A minibinder for Halobacterium salinarum ribonuclease HII

A tryptophan in a surface loop is the most distinctive residue of this site on ribonuclease HII from Halobacterium salinarum. The site consists mostly of loops, and its partner here is a helical minibinder of 69 residues.

Target sequence: MARFGVDEAGKGPVLGSMFAAAVAGDPAAVPDGVADSKRLSADRRAELDDRVRASMRVGVAEVPVDRIDDPETDMNTLTVAAQADALGRVVADGMAGYVDAGDVNEQRFGRRVANRVAADVAVTAEHGADDEYDLVAAASIVAKVARDAHVDALAAAFDADIGSGYPSDSTTREFLAAYVREHGELPECARASWQTSRDALGAAEQSALDEF

Starting binder: MSDLTRSDLSDPERFYRKFSLLMFANGEGGEIFDDLDDEERAVVKAFLEKNDMTFDELLDRAKEYMEDR

Modelled complex:
Amino acid sequence: MARFGVDEAGKGPVLGSMFAAAVAGDPAAVPDGVADSKRLSADRRAELDDRVRASMRVGVAEVPVDRIDDPETDMNTLTVAAQADALGRVVADGMAGYVDAGDVNEQRFGRRVANRVAADVAVTAEHGADDEYDLVAAASIVAKVARDAHVDALAAAFDADIGSGYPSDSTTREFLAAYVREHGELPECARASWQTSRDALGAAEQSALDEF
Amino acid sequence: MSDLTRSDLSDPERFYRKFSLLMFANGEGGEIFDDLDDEERAVVKAFLEKNDMTFDELLDRAKEYMEDR
Repeated sequence: MARFGVDEAGKGPVLGSMFAAAVAGDPAAVPDGVADSKRLSADRRAELDDRVRASMRVGVAEVPVDRIDDPETDMNTLTVAAQADALGRVVADGMAGYVDAGDVNEQRFGRRVANRVAADVAVTAEHGADDEYDLVAAASIVAKVARDAHVDALAAAFDADIGSGYPSDSTTREFLAAYVREHGELPECARASWQTSRDALGAAEQSALDEF
Repeated sequence: MSDLTRSDLSDPERFYRKFSLLMFANGEGGEIFDDLDDEERAVVKAFLEKNDMTFDELLDRAKEYMEDR
């Protein structure tokens, strides 16, 4: 019986988009090794992504920076919408599956996702679902690979090493600092609403004052 | 309806997960404490006291939780 799994990647970064991915098919067809998704190298994730796409139906939805920075919405609502969009690309009436819960209340999150999908589906949302269900783990890999490709494209567009895009990555913070120092503004790929972005702007102002 | 309650104090993993999800509901929020309701703020303060932890340490832990997400 065909089922589905859904997850997202890129909720926490200061650079770039968030992605949601849905994987649908027979759970027995899920490639071996998806359960270790959090500890995989980028190359291993790409290999597993290829295998998942070869044997399963896959849907992906992107949430760009301008949506993430929109004060009229929030990340929980954006995550629900992205998961529902990805899921809607691969499901049919009567299908059931698991989604990784992106909100503190699992049941509320699951209802919100289900309500946004046009097909009549049974959604069960659980925290850490990617650790428990192979289809959700596969979705996690697909979402992460989509984000990896996105980060590579950003690095190429800026002709720069931008790191992982996460606030804790010193390469990412160095890229932001250098860009703001040179241009007087955040790069378009930066989430302006993130504290790391605000800190980069503040640090550049202080450094300019100190140089003279 | 509060998303973070006193029962979360007995399960640090659940507390960290919930706090991190609340923090990132409004971005990488330096303003997270203001977005919490009165019960949630009291729970956070109790957690910090119980664990001899500063609010900045909690924010750093939440950022770590969001790594790979």

Every structure, and the direction of every change in binding, comes from computation and has not been checked by measurement.

Initially, the binder's second helix sets Lys18, Leu21 and Leu22 around target Val104, and Phe24 against target Gly12 and Trp194. In the following loop, binder Glu28 hydrogen-bonds to target Gln195 and Thr196. Each round mutates the running best and is compared with it, and mutations carry forward only where stated.

Round 1, Gly27Lys + Arg69Lys, gives a slight predicted gain and becomes the running best. In the loop after helix 2, glycine only grazes the target, whereas Lys27 hydrogen-bonds to the backbone of target Ile68, Asp70 and Thr73 and lies against Trp194. An ammonium group on a long tether suits exposed backbone carbonyls. At the binder's C-terminus, Lys69 keeps the salt bridge to target Asp100 without arginine's close approach to the like-charged Lys38. Either mutation could contribute.

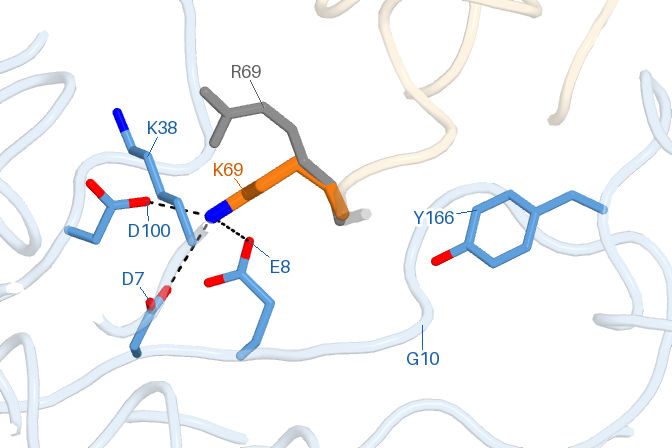
Arg69Lys, with the old side chain in gray, the new one in orange and target residues, including Lys38, Asp100 and Tyr166, in blue. The close-ups each come from a single predicted structure, whose polar contacts are dashed; the text goes by what most predictions agree on, which may be fewer bonds.

Round 2, Phe24Leu + Lys69Asn, leaves predicted affinity about the same. Leucine trades the ring's contacts with target Gly12 and Trp194 for one with Lys11, and asparagine gives up the salt bridge to target Asp100. Neither ring nor charge appears essential, although new contacts elsewhere may compensate.

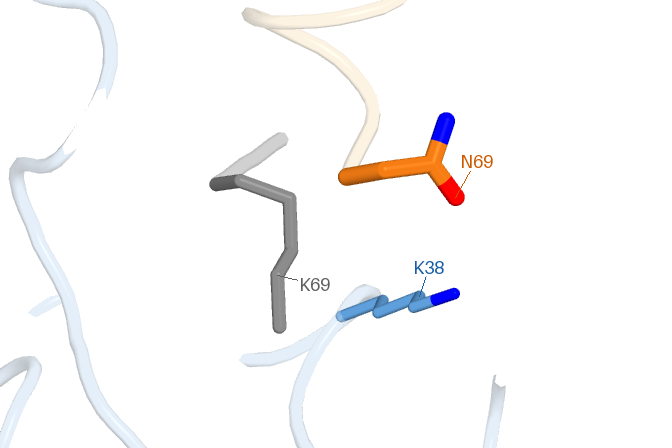
Lys69Asn near target Lys38, with the old binder superposed on the new pose.

In round 3, Asp3Trp + Phe24Met, predicted affinity falls sharply. The binder cannot be placed reliably, so its new contacts are unknown. Tryptophan cannot reproduce the salt bridge from the binder's N-terminal loop to target Arg108, a plausible cost, but methionine may share the blame.

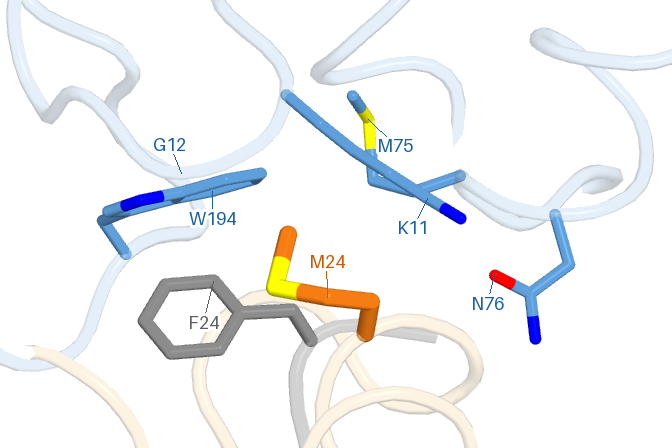
Phe24Met with target Lys11, Gly12 and Trp194.

Round 4, Leu22Met + Lys27Gly, makes predicted binding slightly weaker. Methionine rests against target Val104 as leucine does, while glycine forfeits the hydrogen bonds to the target backbone. Those missing bonds are the likelier cause.

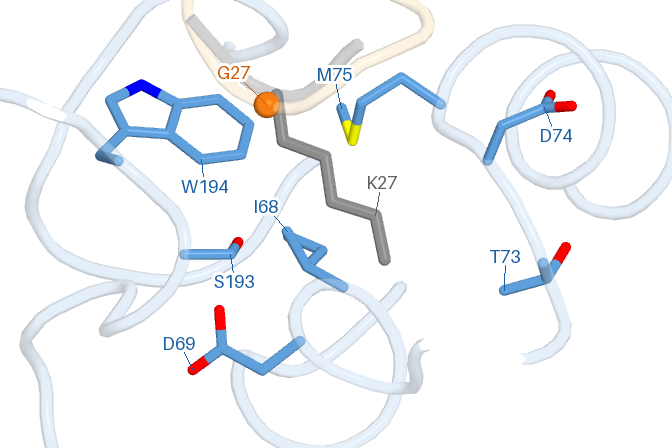
Lys27Gly with target Ile68, Thr73 and Trp194.

Round 5, Leu21Tyr + Glu67Val, brings a predicted loss, with no dependable model of the complex. Tyrosine may be too bulky for leucine's place beside target Val104, and valine in helix 5 cannot form glutamate's hydrogen bond to target Ser168. The effects cannot be separated.

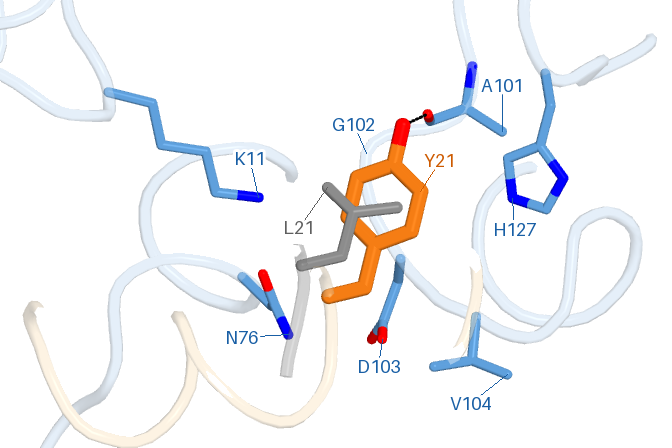
Leu21Tyr with target Gly102, Asp103 and Val104.

With Glu28Gln in round 6, predicted affinity decreases. Glutamate fits against target Pro167 and Trp194 and hydrogen-bonds to the backbone of Gln195 and Thr196 and to the Thr196 hydroxyl. Glutamine makes only glancing contact. Since the side chains are similar in size, the site probably needs the carboxylate, whose oxygens both accept hydrogen bonds.

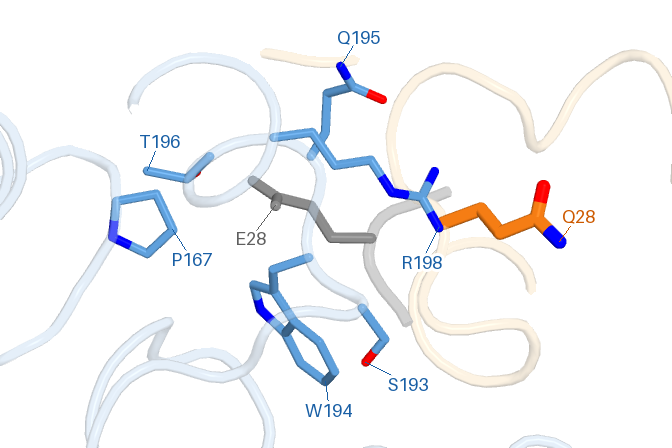
Glu28Gln with target Pro167, Trp194, Gln195 and Thr196.

Round 7, Ala25Ile, weakens predicted binding. This helix 2 alanine sits close enough for its backbone to hydrogen-bond with that of target Met75. A branched side chain may prevent so close an approach, though the mutant yields no trustworthy structure to show it.

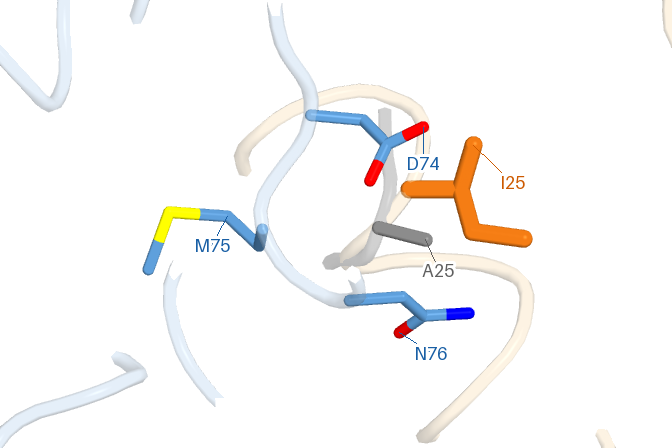
Ala25Ile with target Asp74, Met75 and Asn76.

In round 8, Phe24Ser + Lys27Gln, predicted affinity falls. Serine loses the ring's contacts with target Gly12 and Trp194. Glutamine still reaches target Trp194 and the Ile68 backbone, but no longer bonds to Asp70 or Thr73, suggesting that a neutral amide only partly replaces lysine. Binder Ala25 also loses its backbone bond.

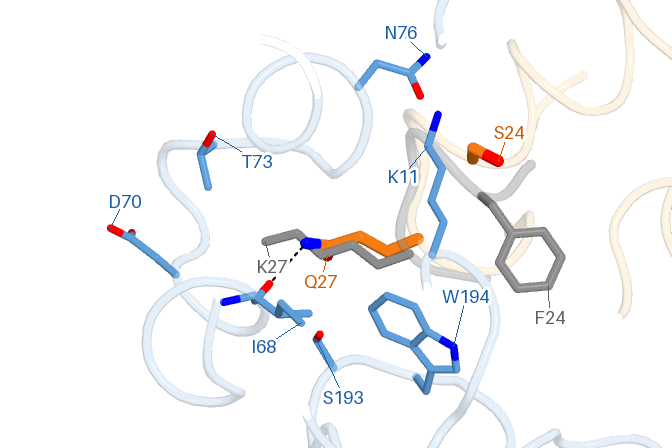
Phe24Ser + Lys27Gln with target Lys11, Ile68, Asp70, Thr73 and Trp194.

Round 9, Lys18Ile, leaves predicted binding essentially unchanged. Isoleucine keeps the contact with target Val104 and adds His127, and binder Arg14 pairs with target Glu106. Hydrogen bonds lost by binder Ala25 and Lys27 may offset these additions.

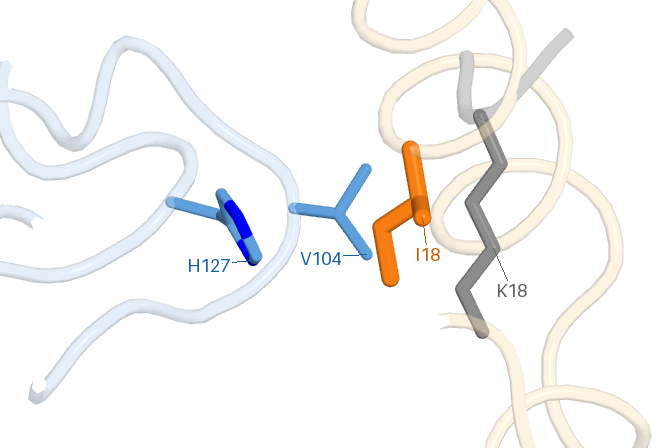
Lys18Ile with target Val104 and His127.

Round 10, Gly30Lys, produces a large predicted gain and becomes the running best. Where the loop glycine merely brushes target Gln195, lysine lies against it. Binder Glu28 also settles against target Gln195 and Thr196, and binder Glu31, in helix 3, forms a salt bridge with target Arg198. A few contacts lapse, including that of binder Phe24 with target Trp194. Replacing a flexible glycine may steady the loop and so position its neighbors better.

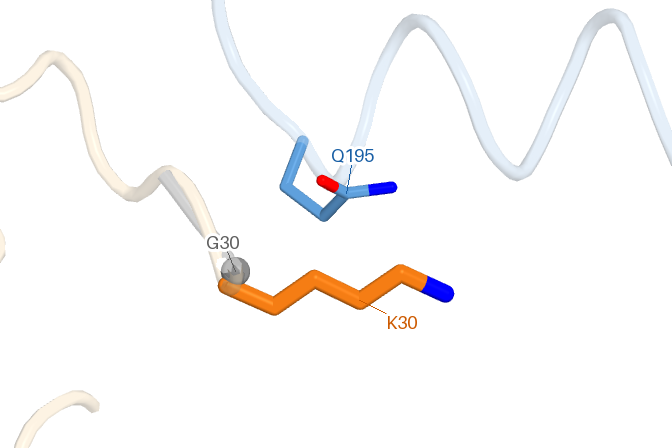
Gly30Lys with target Gln195.

Round 11, Ala25Ser, makes predicted binding much weaker. A hydrogen bond to target Asn76 replaces the backbone bond to Met75, while farther away binder Asp3 loses its salt bridge and binder Arg17 its hydrogen bond to target His127. Accommodating the hydroxyl seems to shift the binder. Together with the isoleucine result, this suggests a position that must be both small and nonpolar.

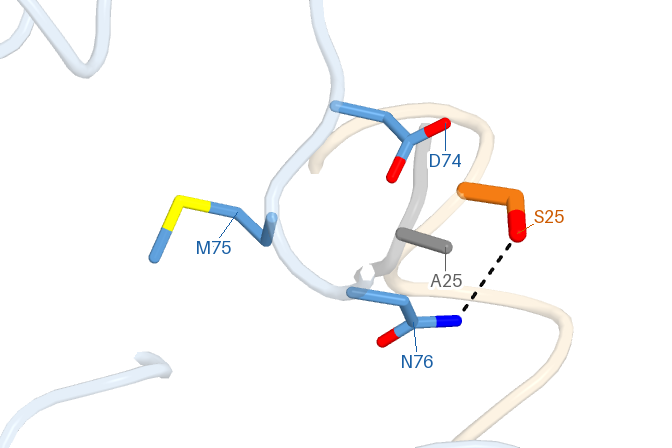
Ala25Ser with target Asp74, Met75 and Asn76.

In round 12, Lys27Gly + Lys69Arg, predicted affinity falls steeply. Position 27 loses its bonds to the target backbone, and arginine gains a salt bridge to target Asp100 while approaching the positive Lys38. Binder Glu28 and Lys30 also fit less closely against target Gln195, so the damage may spread along the loop.

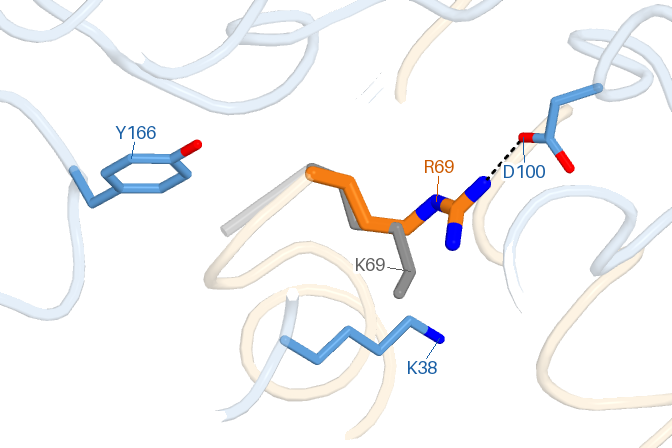
Lys69Arg with target Lys38, Asp100 and Tyr166.

Round 13, Phe24Tyr + Lys27Gly, gives a large predicted loss. Tyrosine keeps the contact with target Gly12 and reaches Trp194, but glycine again surrenders the bonds to target Ile68, Asp70 and Thr73. The added aromatic contact is apparently no substitute for them.

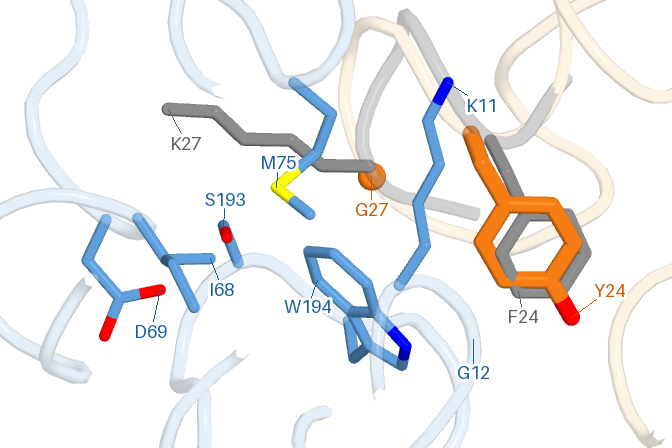
Phe24Tyr + Lys27Gly with target Gly12, Ile68 and Trp194.

With Leu21His + Glu67His in round 14, predicted affinity decreases slightly. His21 meets target Gly102 instead of Val104, while His67 preserves the hydrogen bond to target Ser168 and adds contact with Tyr166. Reduced nonpolar cover for Val104 may explain the small cost.

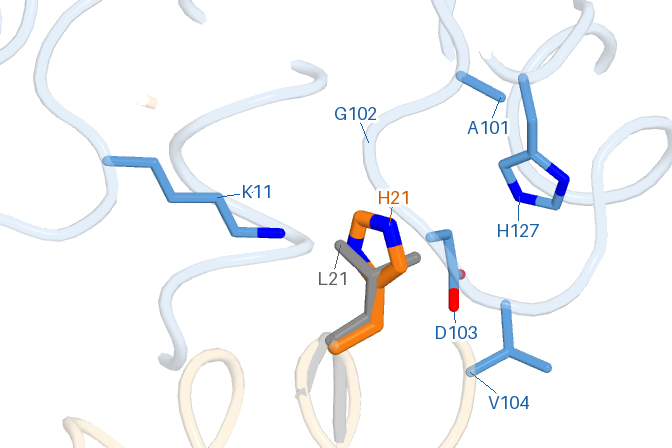
Leu21His with target Gly102, Val104 and His127.

Round 15, Lys18His + Gly29His, holds predicted affinity about level. His18 touches target Val104, as lysine and isoleucine do, and loop position 29 stays at the fringe of the interface. Binder Lys30 gains a salt bridge to target Asp199 as binder Glu31 loses its own, perhaps an even exchange.

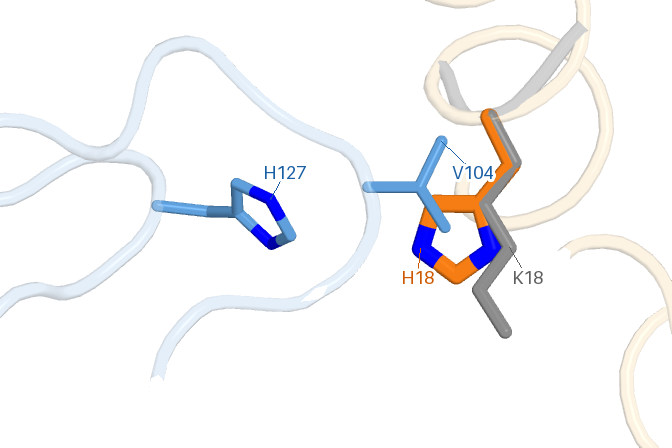
Lys18His with target Val104 and His127.

In round 16, Lys27Gly + Lys30Thr, predicted binding is far weaker. Threonine stays against target Gln195 and even hydrogen-bonds to it, but the bonds from binder Lys27 and the salt bridge from Glu31 disappear. Every return to glycine at 27 has accompanied a predicted loss, so threonine need not be at fault.

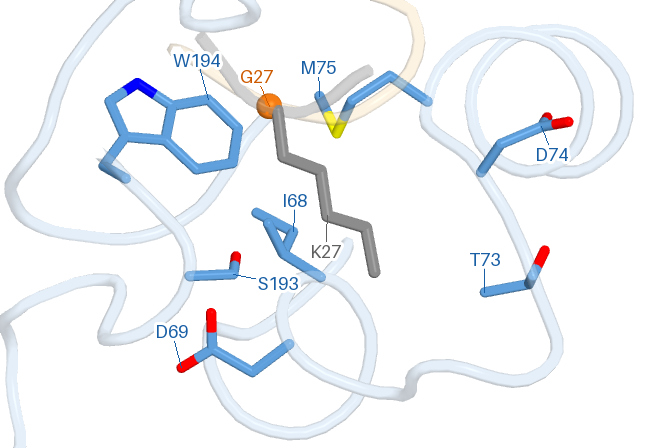
Lys27Gly with target Ile68, Thr73, Met75 and Trp194.

With Asp52Gly + Glu67Ser in round 17, predicted affinity rises slightly, and both mutations join the running best. Loop position 52 has no lasting contact with the target before or after, and serine gives up glutamate's hydrogen bond to target Ser168. The contacts do not explain this gain.

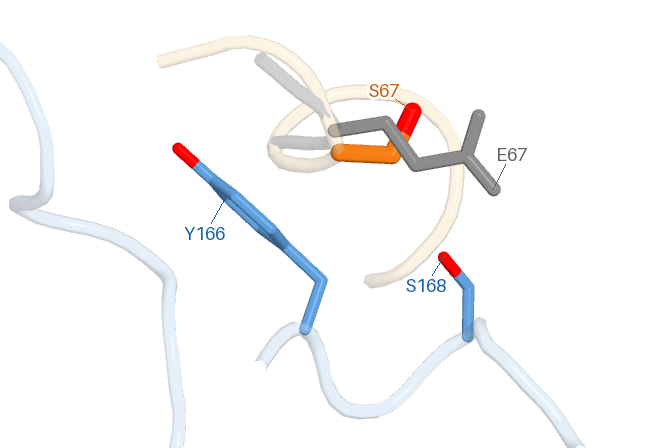
Glu67Ser with target Tyr166 and Ser168.

Round 18, Lys18Trp + Phe24Tyr, lowers predicted affinity. Both positions keep their target partners, Val104 and Gly12 respectively, but binder Asp3 loses its hold on target Val104 and Arg108. The bulky tryptophan may displace the binder's N-terminal loop, although tyrosine could also contribute.

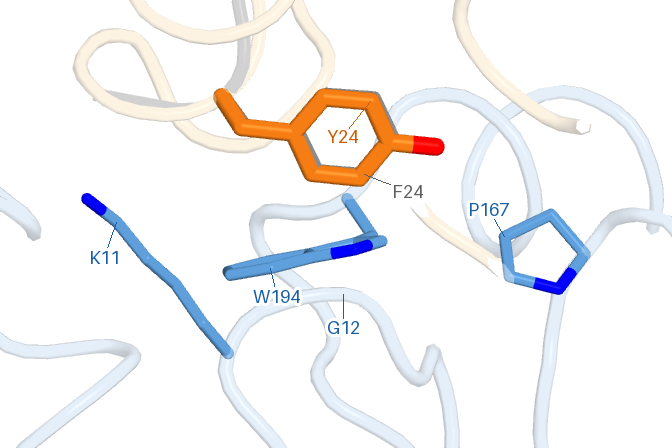
Phe24Tyr with target Lys11, Gly12, Pro167 and Trp194.

Round 19, Arg17Tyr + Lys27Leu, brings a large predicted loss, and the binder's placement becomes uncertain. Leucine offers hydrocarbon for target Trp194 but cannot donate lysine's hydrogen bonds, a likely handicap. Replacing the helix 2 arginine that leans on target His127 may add to it.

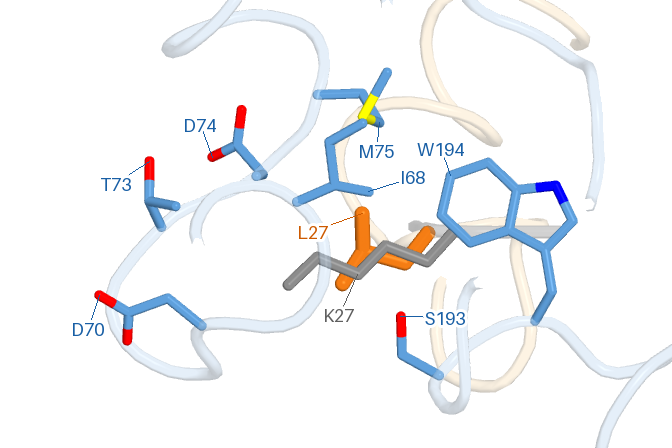
Lys27Leu with target Ile68, Asp70, Thr73 and Trp194.

The overall best is the design from round 17, Gly27Lys + Gly30Lys + Asp52Gly + Glu67Ser + Arg69Lys. Its predicted binding is far stronger than that of the starting binder, and its interface is modelled with confidence.

Final binder: MSDLTRSDLSDPERFYRKFSLLMFANKEGKEIFDDLDDEERAVVKAFLEKNGMTFDELLDRAKEYMSDK

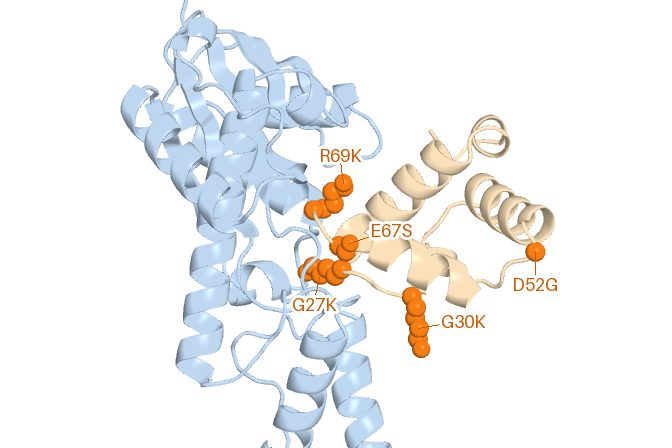
The final complex, with the target in pale blue, the binder in pale orange and the side chains that differ from the start as orange spheres.

The predictions favor a binder whose loop after helix 2 grips the region around target Trp194. They favor lysine at 27 to bond with the backbone of target Ile68, Asp70 and Thr73, although that position is never mutated alone, and glutamate at 28 for target Gln195 and Thr196. Lysine at 30 gives the clearest single predicted gain, accompanied by the pairing of binder Glu31 with target Arg198. Elsewhere they favor alanine at 25, nonpolar side chains at 21 and 22 against target Val104, and probably aspartate at 3 for target Arg108.

Binder positions 18, 24, 29, 67 and 69 tolerate some substitutions. The changes to avoid, on these predictions, are added bulk or a hydroxyl at 25, a neutral side chain at 27 or 28, and a return to glycine at 30.